# Editing a minibinder against nicotinamide-nucleotide amidase

The target is nicotinamide-nucleotide amidase from Pseudomonadota.

Target sequence: MELQQRLSEQVGELLLARQQVLVTAESCTGGGVAAAVTDIAGSSAWFDRAFVTYSNEAKQEMIGVRAETLAEHGAVSEPVVIEMAQGALAHSNGTIAVSISGIAGPGGGSEEKPVGMVCFAWADKQGWQQVETQFFAGDRQTVRQLAVQHALAGVANHLSVS

Starting binder: SGLTPEQVLELQEAVVESDDPNSMEKMAKLNEQFERAMVESGLSRRERRRARRRTRRIMRKFFRKVRRQERRERRQGGGGQ

Structure prediction before any mutation:
Amino acid sequence: MELQQRLSEQVGELLLARQQVLVTAESCTGGGVAAAVTDIAGSSAWFDRAFVTYSNEAKQEMIGVRAETLAEHGAVSEPVVIEMAQGALAHSNGTIAVSISGIAGPGGGSEEKPVGMVCFAWADKQGWQQVETQFFAGDRQTVRQLAVQHALAGVANHLSVS
Amino acid sequence: SGLTPEQVLELQEAVVESDDPNSMEKMAKLNEQFERAMVESGLSRRERRRARRRTRRIMRKFFRKVRRQERRERRQGGGGQ
């Protein structure tokens, strides 16, 4: 929580300085990024909305993730998080998006996609896009918490330029 | 508290190389320490990206090791004893 609060404060300062507005598309984090940033007073100046796209149907209906991409790659995949981030930008007033899809456990893992695997994408309206797959050890709560922190760190990293 | 990202990466590698029965719990704590170290570091964007790639490689190796152990336990009688 302390690190999460510091990251949220840092992200807010950077977004304001750059006149950017954050939007999120969350699956396994269940709205945890939105909760973290809205804990900061004044966040309405730099945070627009969160799409909590917990089901595949929600990913398609809310932010336009393609059925073919879900069928071919699965929800926990780099192609899907890329579409989630782009969809979040397209369906909101945000100028920077982060998307998260992963396997927090204790179930849902496979040999190819173990529990703790989390995919991330970041995008803005100027052509920046970054995608990552990370693997976190720990229980469901720990994986979700680390995913929130990593999502925010990626935004801060990009905006810092230095 | 206060470890550098490089120090945390070295500890993560040590957990992968060990036969510690508490390796999952230790690695979970190191994941948290890594995020904290990255926030507190003065690393450039390129250095941070490199550190992220390195921890991902370490974690993939860790999970392969865990998977191999699970397979050996299944071969020995479907769950050990």
């Amino acid at each position: 929580m302390e690190l999460q609060q510091r990251l949220s404060e840092q992200v807010g300062e950077l977004l304001l300085a750059r006149q950017q507005v954050l939007v999120t598309a969350e699956s396994c984090t269940g709205g945890g990024v939105a909760a973290a940033v809205t804990d900061i007073a004044g966040s309405s100046a730099w945070f627009d909305r969160a799409f909590v796209t917990y089901s595949n149907e929600a990913k398609q209906e809310m932010i336009g993730v393609r059925a073919e991409t879900l069928a071919e790659h699965g929800a926990v995949s780099e192609p899907v998080v890329i579409e989630m981030a782009q969809g979040a930008l397209a369906h909101s007033n945000g100028t920077i998006a982060v998307s998260i899809s992963g396997i927090a456990g204790p179930g849902g893992g496979s040999e190819e996609k173990p529990v703790g695997m989390v995919c991330f994408a970041w995008a803005d309206k100027q052509g920046w896009q970054q995608v990552e797959t990370q693997f976190f050890a720990g229980d469901r709560q720990t994986v979700r918490q680390l995913a929130v922190q990593h999502a925010l760190a990626g935004v801060a990293n990009h905006l810092s330029v230095s | 508290s206060g470890l550098t990202p490089e120090q945390v990466l070295e500890l993560q590698e040590a957990v992968v190389e060990s036969d510690d029965p508490n390796s999952m719990e230790k690695m979970a704590k190191l994941n948290e320490q890594f995020e904290r170290a990255m926030v507190e570091s003065g690393l450039s964007r390129r250095e941070r990206r490199r550190a992220r790639r390195r921890t991902r490689r370490i974690m993939r190796k860790f999970f392969r090791k865990v998977r191999r152990q699970e397979r050996r336990e299944r071969r020995q009688g479907g769950g050990g004893q």

All structures and binding effects described here are computed predictions, not measurements.

## 1. R60Y

Does R60Y weaken or strengthen predicted binding? It weakens it greatly. In the parent, meaning the best design so far, R60 on binder helix 3 rests against target F135. With tyrosine, the binder cannot be placed reliably, perhaps because a rigid ring fits poorly there. The starting design remains the parent.

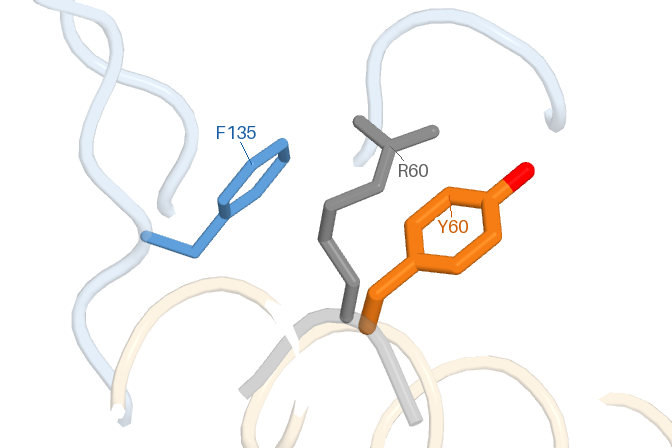
R60Y beside target F135, with the old side chain gray, the new one orange and the target blue. Dashes in these pictures mark polar contacts in a single prediction; the description keeps to bonds found in a majority of the models.

## 2. R67E

For modelled binding, is R67E an upgrade or a downgrade? A steep downgrade, so it is dropped. R67 on helix 3 forms a salt bridge with target E111. Glutamate probably turns that attraction into repulsion, though this design's position on the target is uncertain.

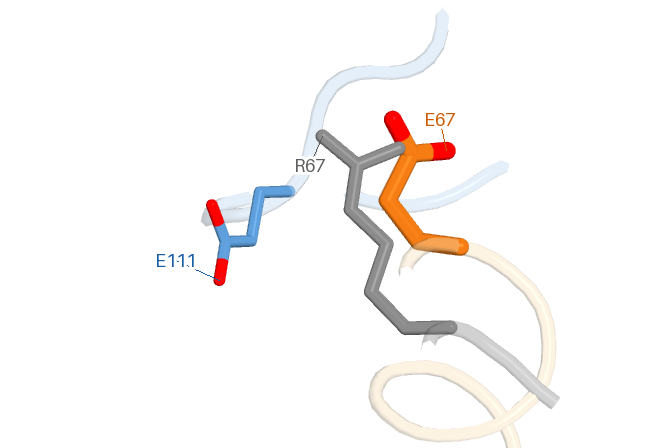
R67E with target E111.

## 3. A28L + E35G

Is A28L + E35G predicted to be beneficial, detrimental or neutral? Highly detrimental, and the parent stands. On binder helix 2, A28 touches target loop residue A137, and E35 meets target H150. No dependable arrangement emerges after the edits. Leucine may crowd the loop and glycine may loosen the helix, but their effects cannot be separated.

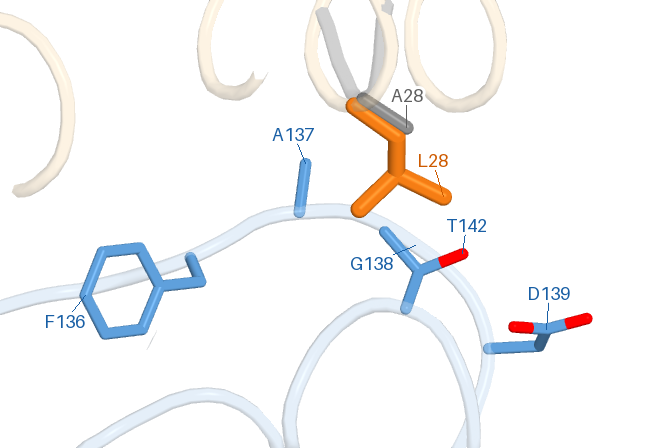
A28L laid onto the parent's pose, near target A137, G138 and T142.

## 4. M59V + F63W

Is binding expected to weaken or strengthen with M59V + F63W? To weaken, so neither edit stays. Both helix 3 residues lie against target F135 and F136 in the parent, with M59 also reaching A137. The new contacts are uncertain. Valine may be too short for this surface, or tryptophan too large.

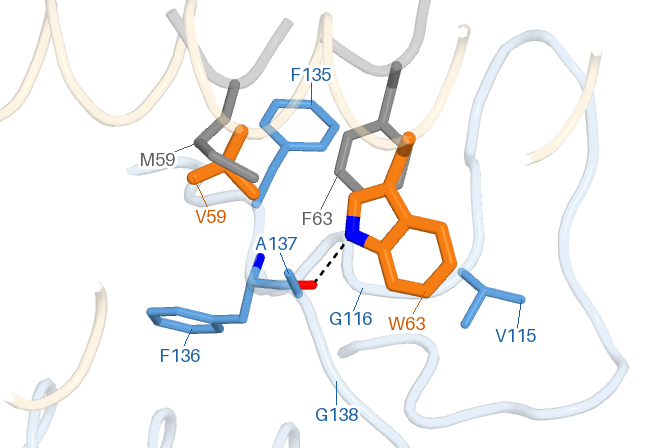
M59V and F63W near target F135, F136 and A137.

## 5. R36E + R60L

Does R36E + R60L upgrade or downgrade predicted binding? It is a large upgrade, and this design becomes the parent. R36 on helix 2 holds a positive charge near target R6. E36 replaces that pairing of like charges with a salt bridge and also touches target L3. L60 keeps arginine's contact with target F135.

Elsewhere, binder E32 gains a hydrogen bond to target Q149, while binder F63 leaves target F136. The charge reversal seems the likelier cause, although this design does not isolate it.

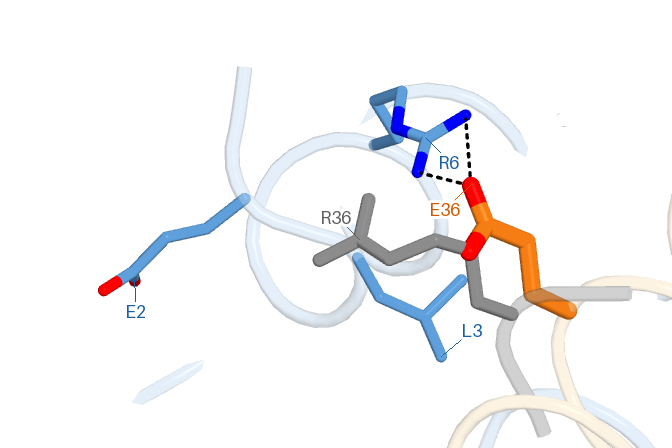
R36E with target E2, L3 and R6.

## 6. A28P + R67E

Which label fits the prediction for A28P + R67E: beneficial, detrimental or neutral? Strongly detrimental, and both edits are discarded. P28 still meets target A137 and adds T142, but binder M24 loses target A137 and G138. E67 gives up the salt bridge to target E111. Proline may distort helix 2, though R67E, already damaging alone, could account for the decline.

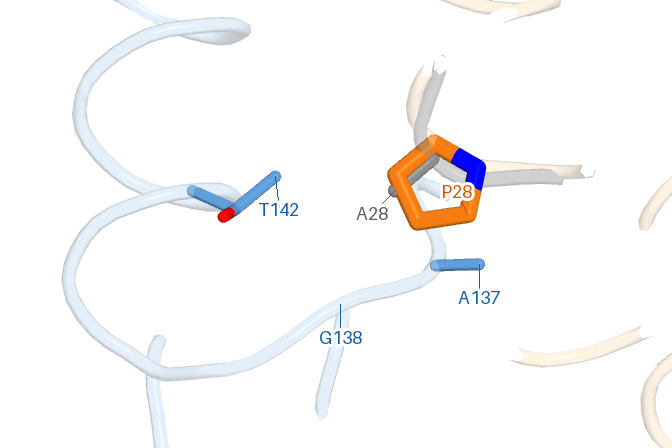
A28P near target A137, G138 and T142.

## 7. A28W

Does A28W weaken or strengthen modelled binding? It weakens it sharply, so alanine stays. A28 sits against target A137, whereas the tryptophan design has no trustworthy placement. The likely explanation is that helix 2 passes too close to this target loop to admit a large ring.

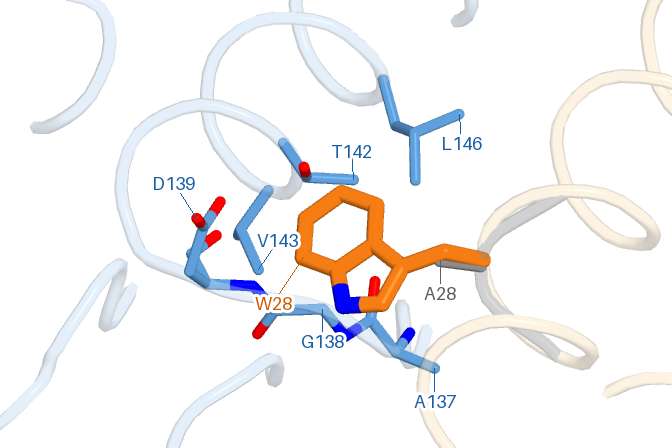
A28W laid onto the parent's pose, near target A137, T142 and L146.

## 8. R52N

For predicted binding, is R52N an upgrade or a downgrade? An upgrade, and it carries forward. R52 on helix 3 only grazes target E132, Q134, H150, A153 and N157. N52 forms a hydrogen bond through its backbone to target Q134. A compact polar residue may suit this strand better than a long, loosely held arginine.

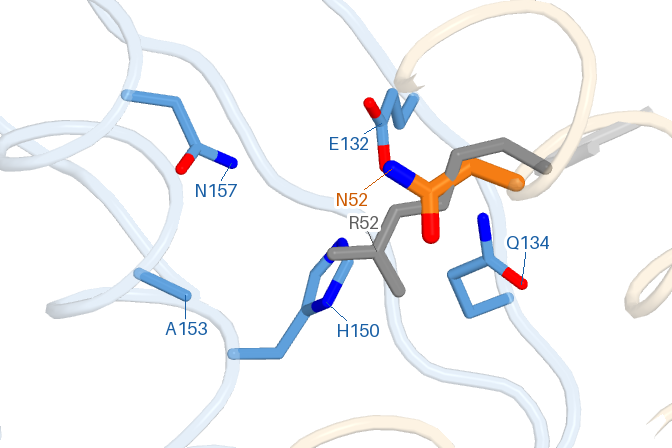
R52N among target E132, Q134, H150, A153 and N157.

## 9. M24F + A28G

Is the computed effect of M24F + A28G beneficial, detrimental or neutral? Detrimental, so the parent is unchanged. On helix 2, F24 keeps methionine's contact with target A137 and adds G138, but G28 only brushes the A137 that alanine rests against. Losing alanine's methyl group may cost packing and helix stability, though phenylalanine could share the blame.

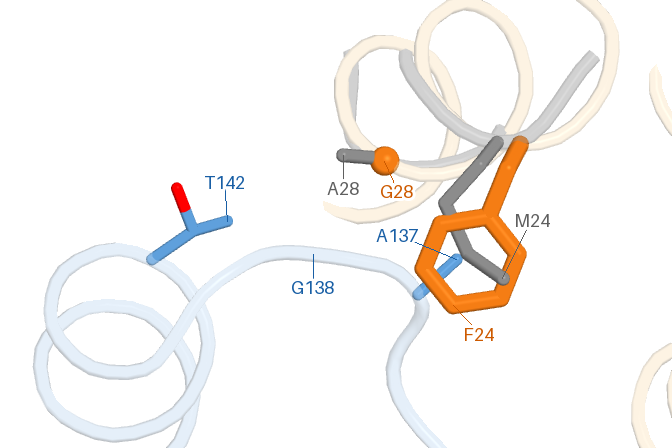
M24F and A28G near target A137, G138 and T142.

## 10. E35I

Is E35I expected to weaken or strengthen binding? To strengthen it, making this design the parent. E35 on helix 2 contacts target L3, Q149, H150 and A153, with a hydrogen bond to H150. I35 keeps only the packing against Q149 and H150, while binder E32 picks up target L3 and binder V39 picks up target A153.

Isoleucine plausibly avoids the cost of partly burying a charge. The gain comes despite losing the bonds from binder N52 to target Q134 and from binder R67 to target E111.

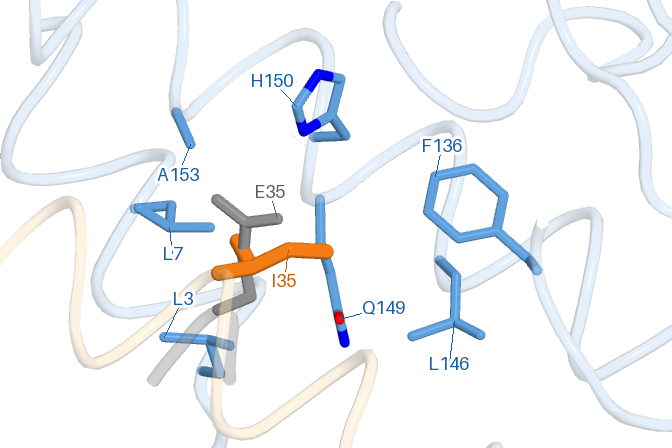
E35I among target L3, Q149, H150 and A153.

## 11. E40K

Is E40K an upgrade or a downgrade for modelled binding? Neither; it is a sideways move and is not kept. E40 on helix 2 has only a marginal contact with target R6, and lysine finds no lasting partner. Charge appears to matter little at this edge.

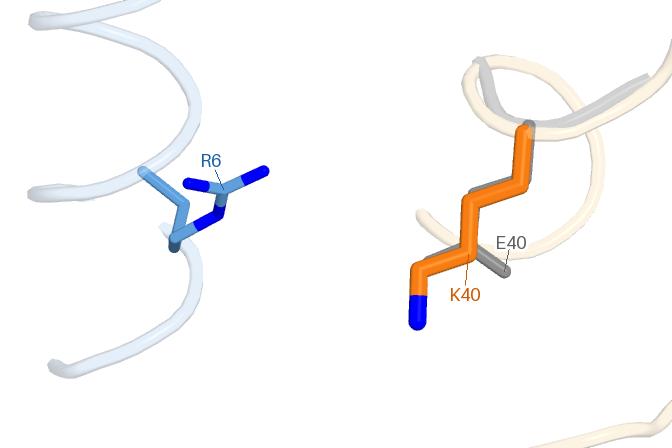
E40K with target R6.

## 12. N31Q + R48K

Do the predictions make N31Q + R48K beneficial, detrimental or neutral? Neutral, so the parent stays. On helix 2, Q31 preserves asparagine's packing against target F136 and L146 and its hydrogen bond to the A137 backbone, adding another to the F135 backbone. On helix 3, K48 bonds to target N157 as arginine does. The extra hydrogen bond brings no evident net benefit.

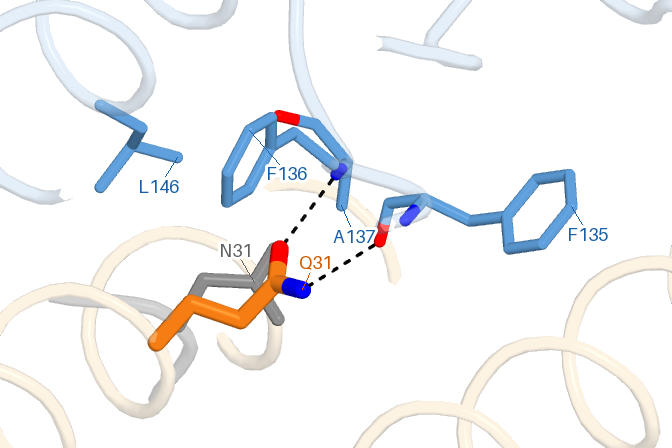
N31Q with target F135, F136, A137 and L146.

## 13. R48K

Does R48K alone weaken or strengthen predicted binding? Neither; it holds steady, and R48 is retained. Both side chains lie against target N157 and hydrogen-bond to it, suggesting that either long, positively charged donor serves here.

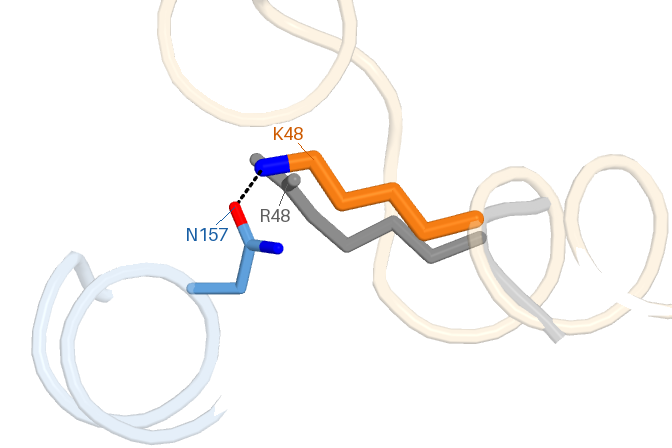
R48K with target N157.

## 14. G78R

For computed binding, is G78R a step up or down? Neither, and glycine remains. Position 78 lies in the binder's tail, where neither residue makes a persistent contact with the target, which probably explains the indifference.

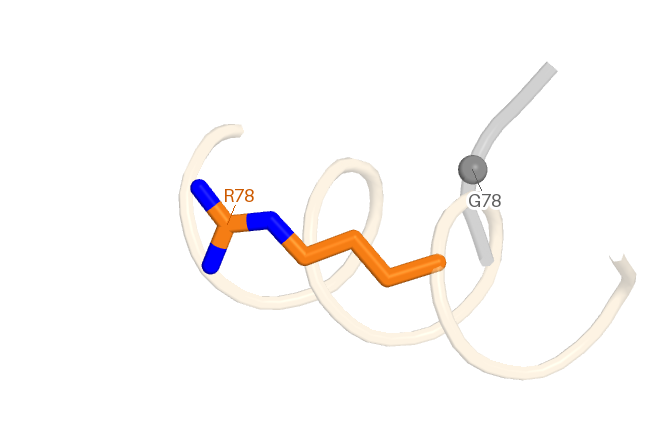
G78R, with the parent laid onto the new pose and no target residue close enough to draw.

## 15. M27T + R45T

Is M27T + R45T expected to be beneficial, detrimental or neutral? Neutral, and neither edit is carried forward. T27 on helix 2 maintains methionine's contact with target A137. On helix 3, R45 has no stable target partner in the parent, and T45 merely skims target V161, so the interface changes little.

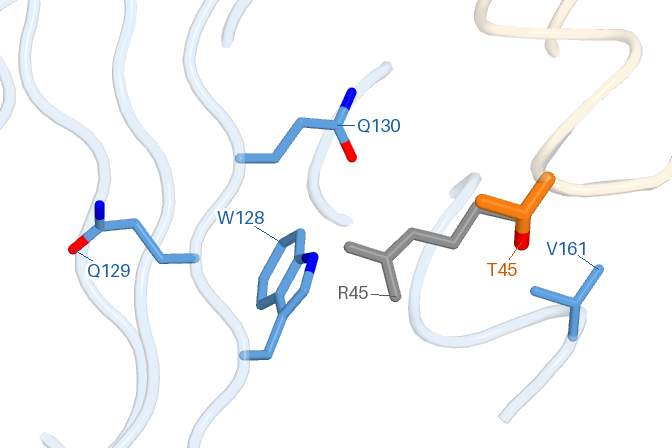
R45T near target W128, Q129, Q130 and V161.

## 16. L60R

Does L60R weaken or strengthen modelled binding? Neither, so leucine stays. The restored arginine leans on target F135 just as leucine does, presumably through the hydrocarbon part of its side chain. Their equivalence here points to R36E as the main source of the gain in design 5.

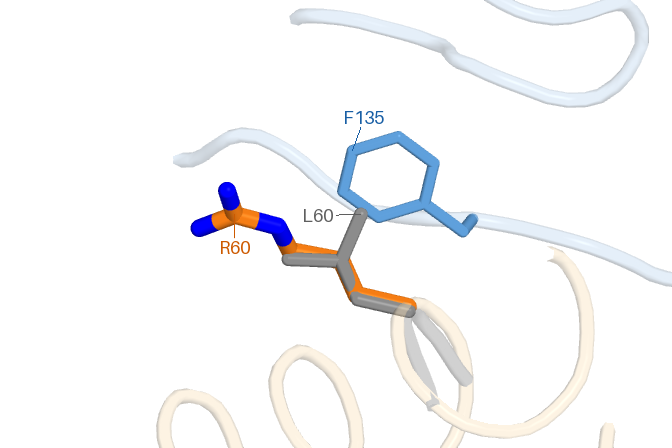
L60R beside target F135.

## 17. N52Q

For predicted binding, is N52Q an upgrade or a downgrade? Neither; it comes out about level, and N52 remains. In the current parent, N52 hydrogen-bonds to target E132, while the longer glutamine bonds to target Q134. Either amide seems able to find a partner along this strand.

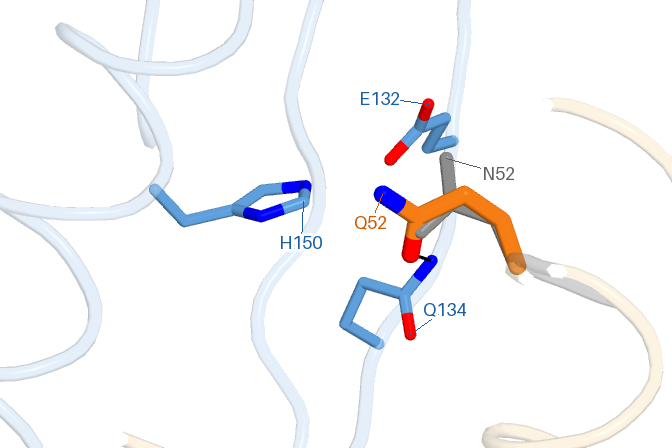
N52Q with target E132, Q134 and H150.

## What does this target want from a binder?

The best of the series is design 10, carrying E35I + R36E + R52N + R60L. It is predicted to bind far better than the start, with a confidently modelled interface.

Final binder: SGLTPEQVLELQEAVVESDDPNSMEKMAKLNEQFIEAMVESGLSRRERRRANRRTRRIMLKFFRKVRRQERRERRQGGGGQ

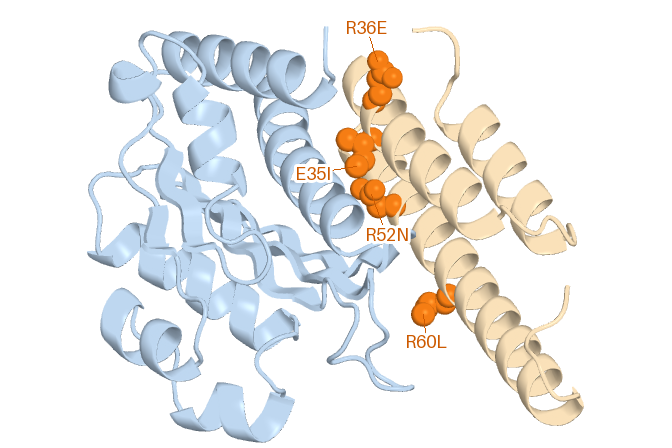
The final complex, with the target pale blue, the binder pale orange and side chains that differ from the start as orange spheres.

On binder helix 2, the predictions favor a negative charge at 36 facing target R6, and nonpolar isoleucine at 35 against target Q149 and H150. They also favor small, helix-friendly alanine at 28 beside target A137, and accept either asparagine or glutamine at 31 to bond with the target backbone.

On helix 3, they favor a neutral amide at 52 near target E132 and Q134, and keeping M59 and F63 against target F135 and A137. Leucine or arginine serves at 60, and arginine or lysine at 48. The edits tried at binder positions 27, 40, 45 and 78 make little difference.

The predictions argue against tryptophan at 28, tyrosine at 60, arginine at 36 and glutamate at 67 near target E111. Glycine or proline within helix 2 also looks unfavorable, though that evidence comes only from paired edits.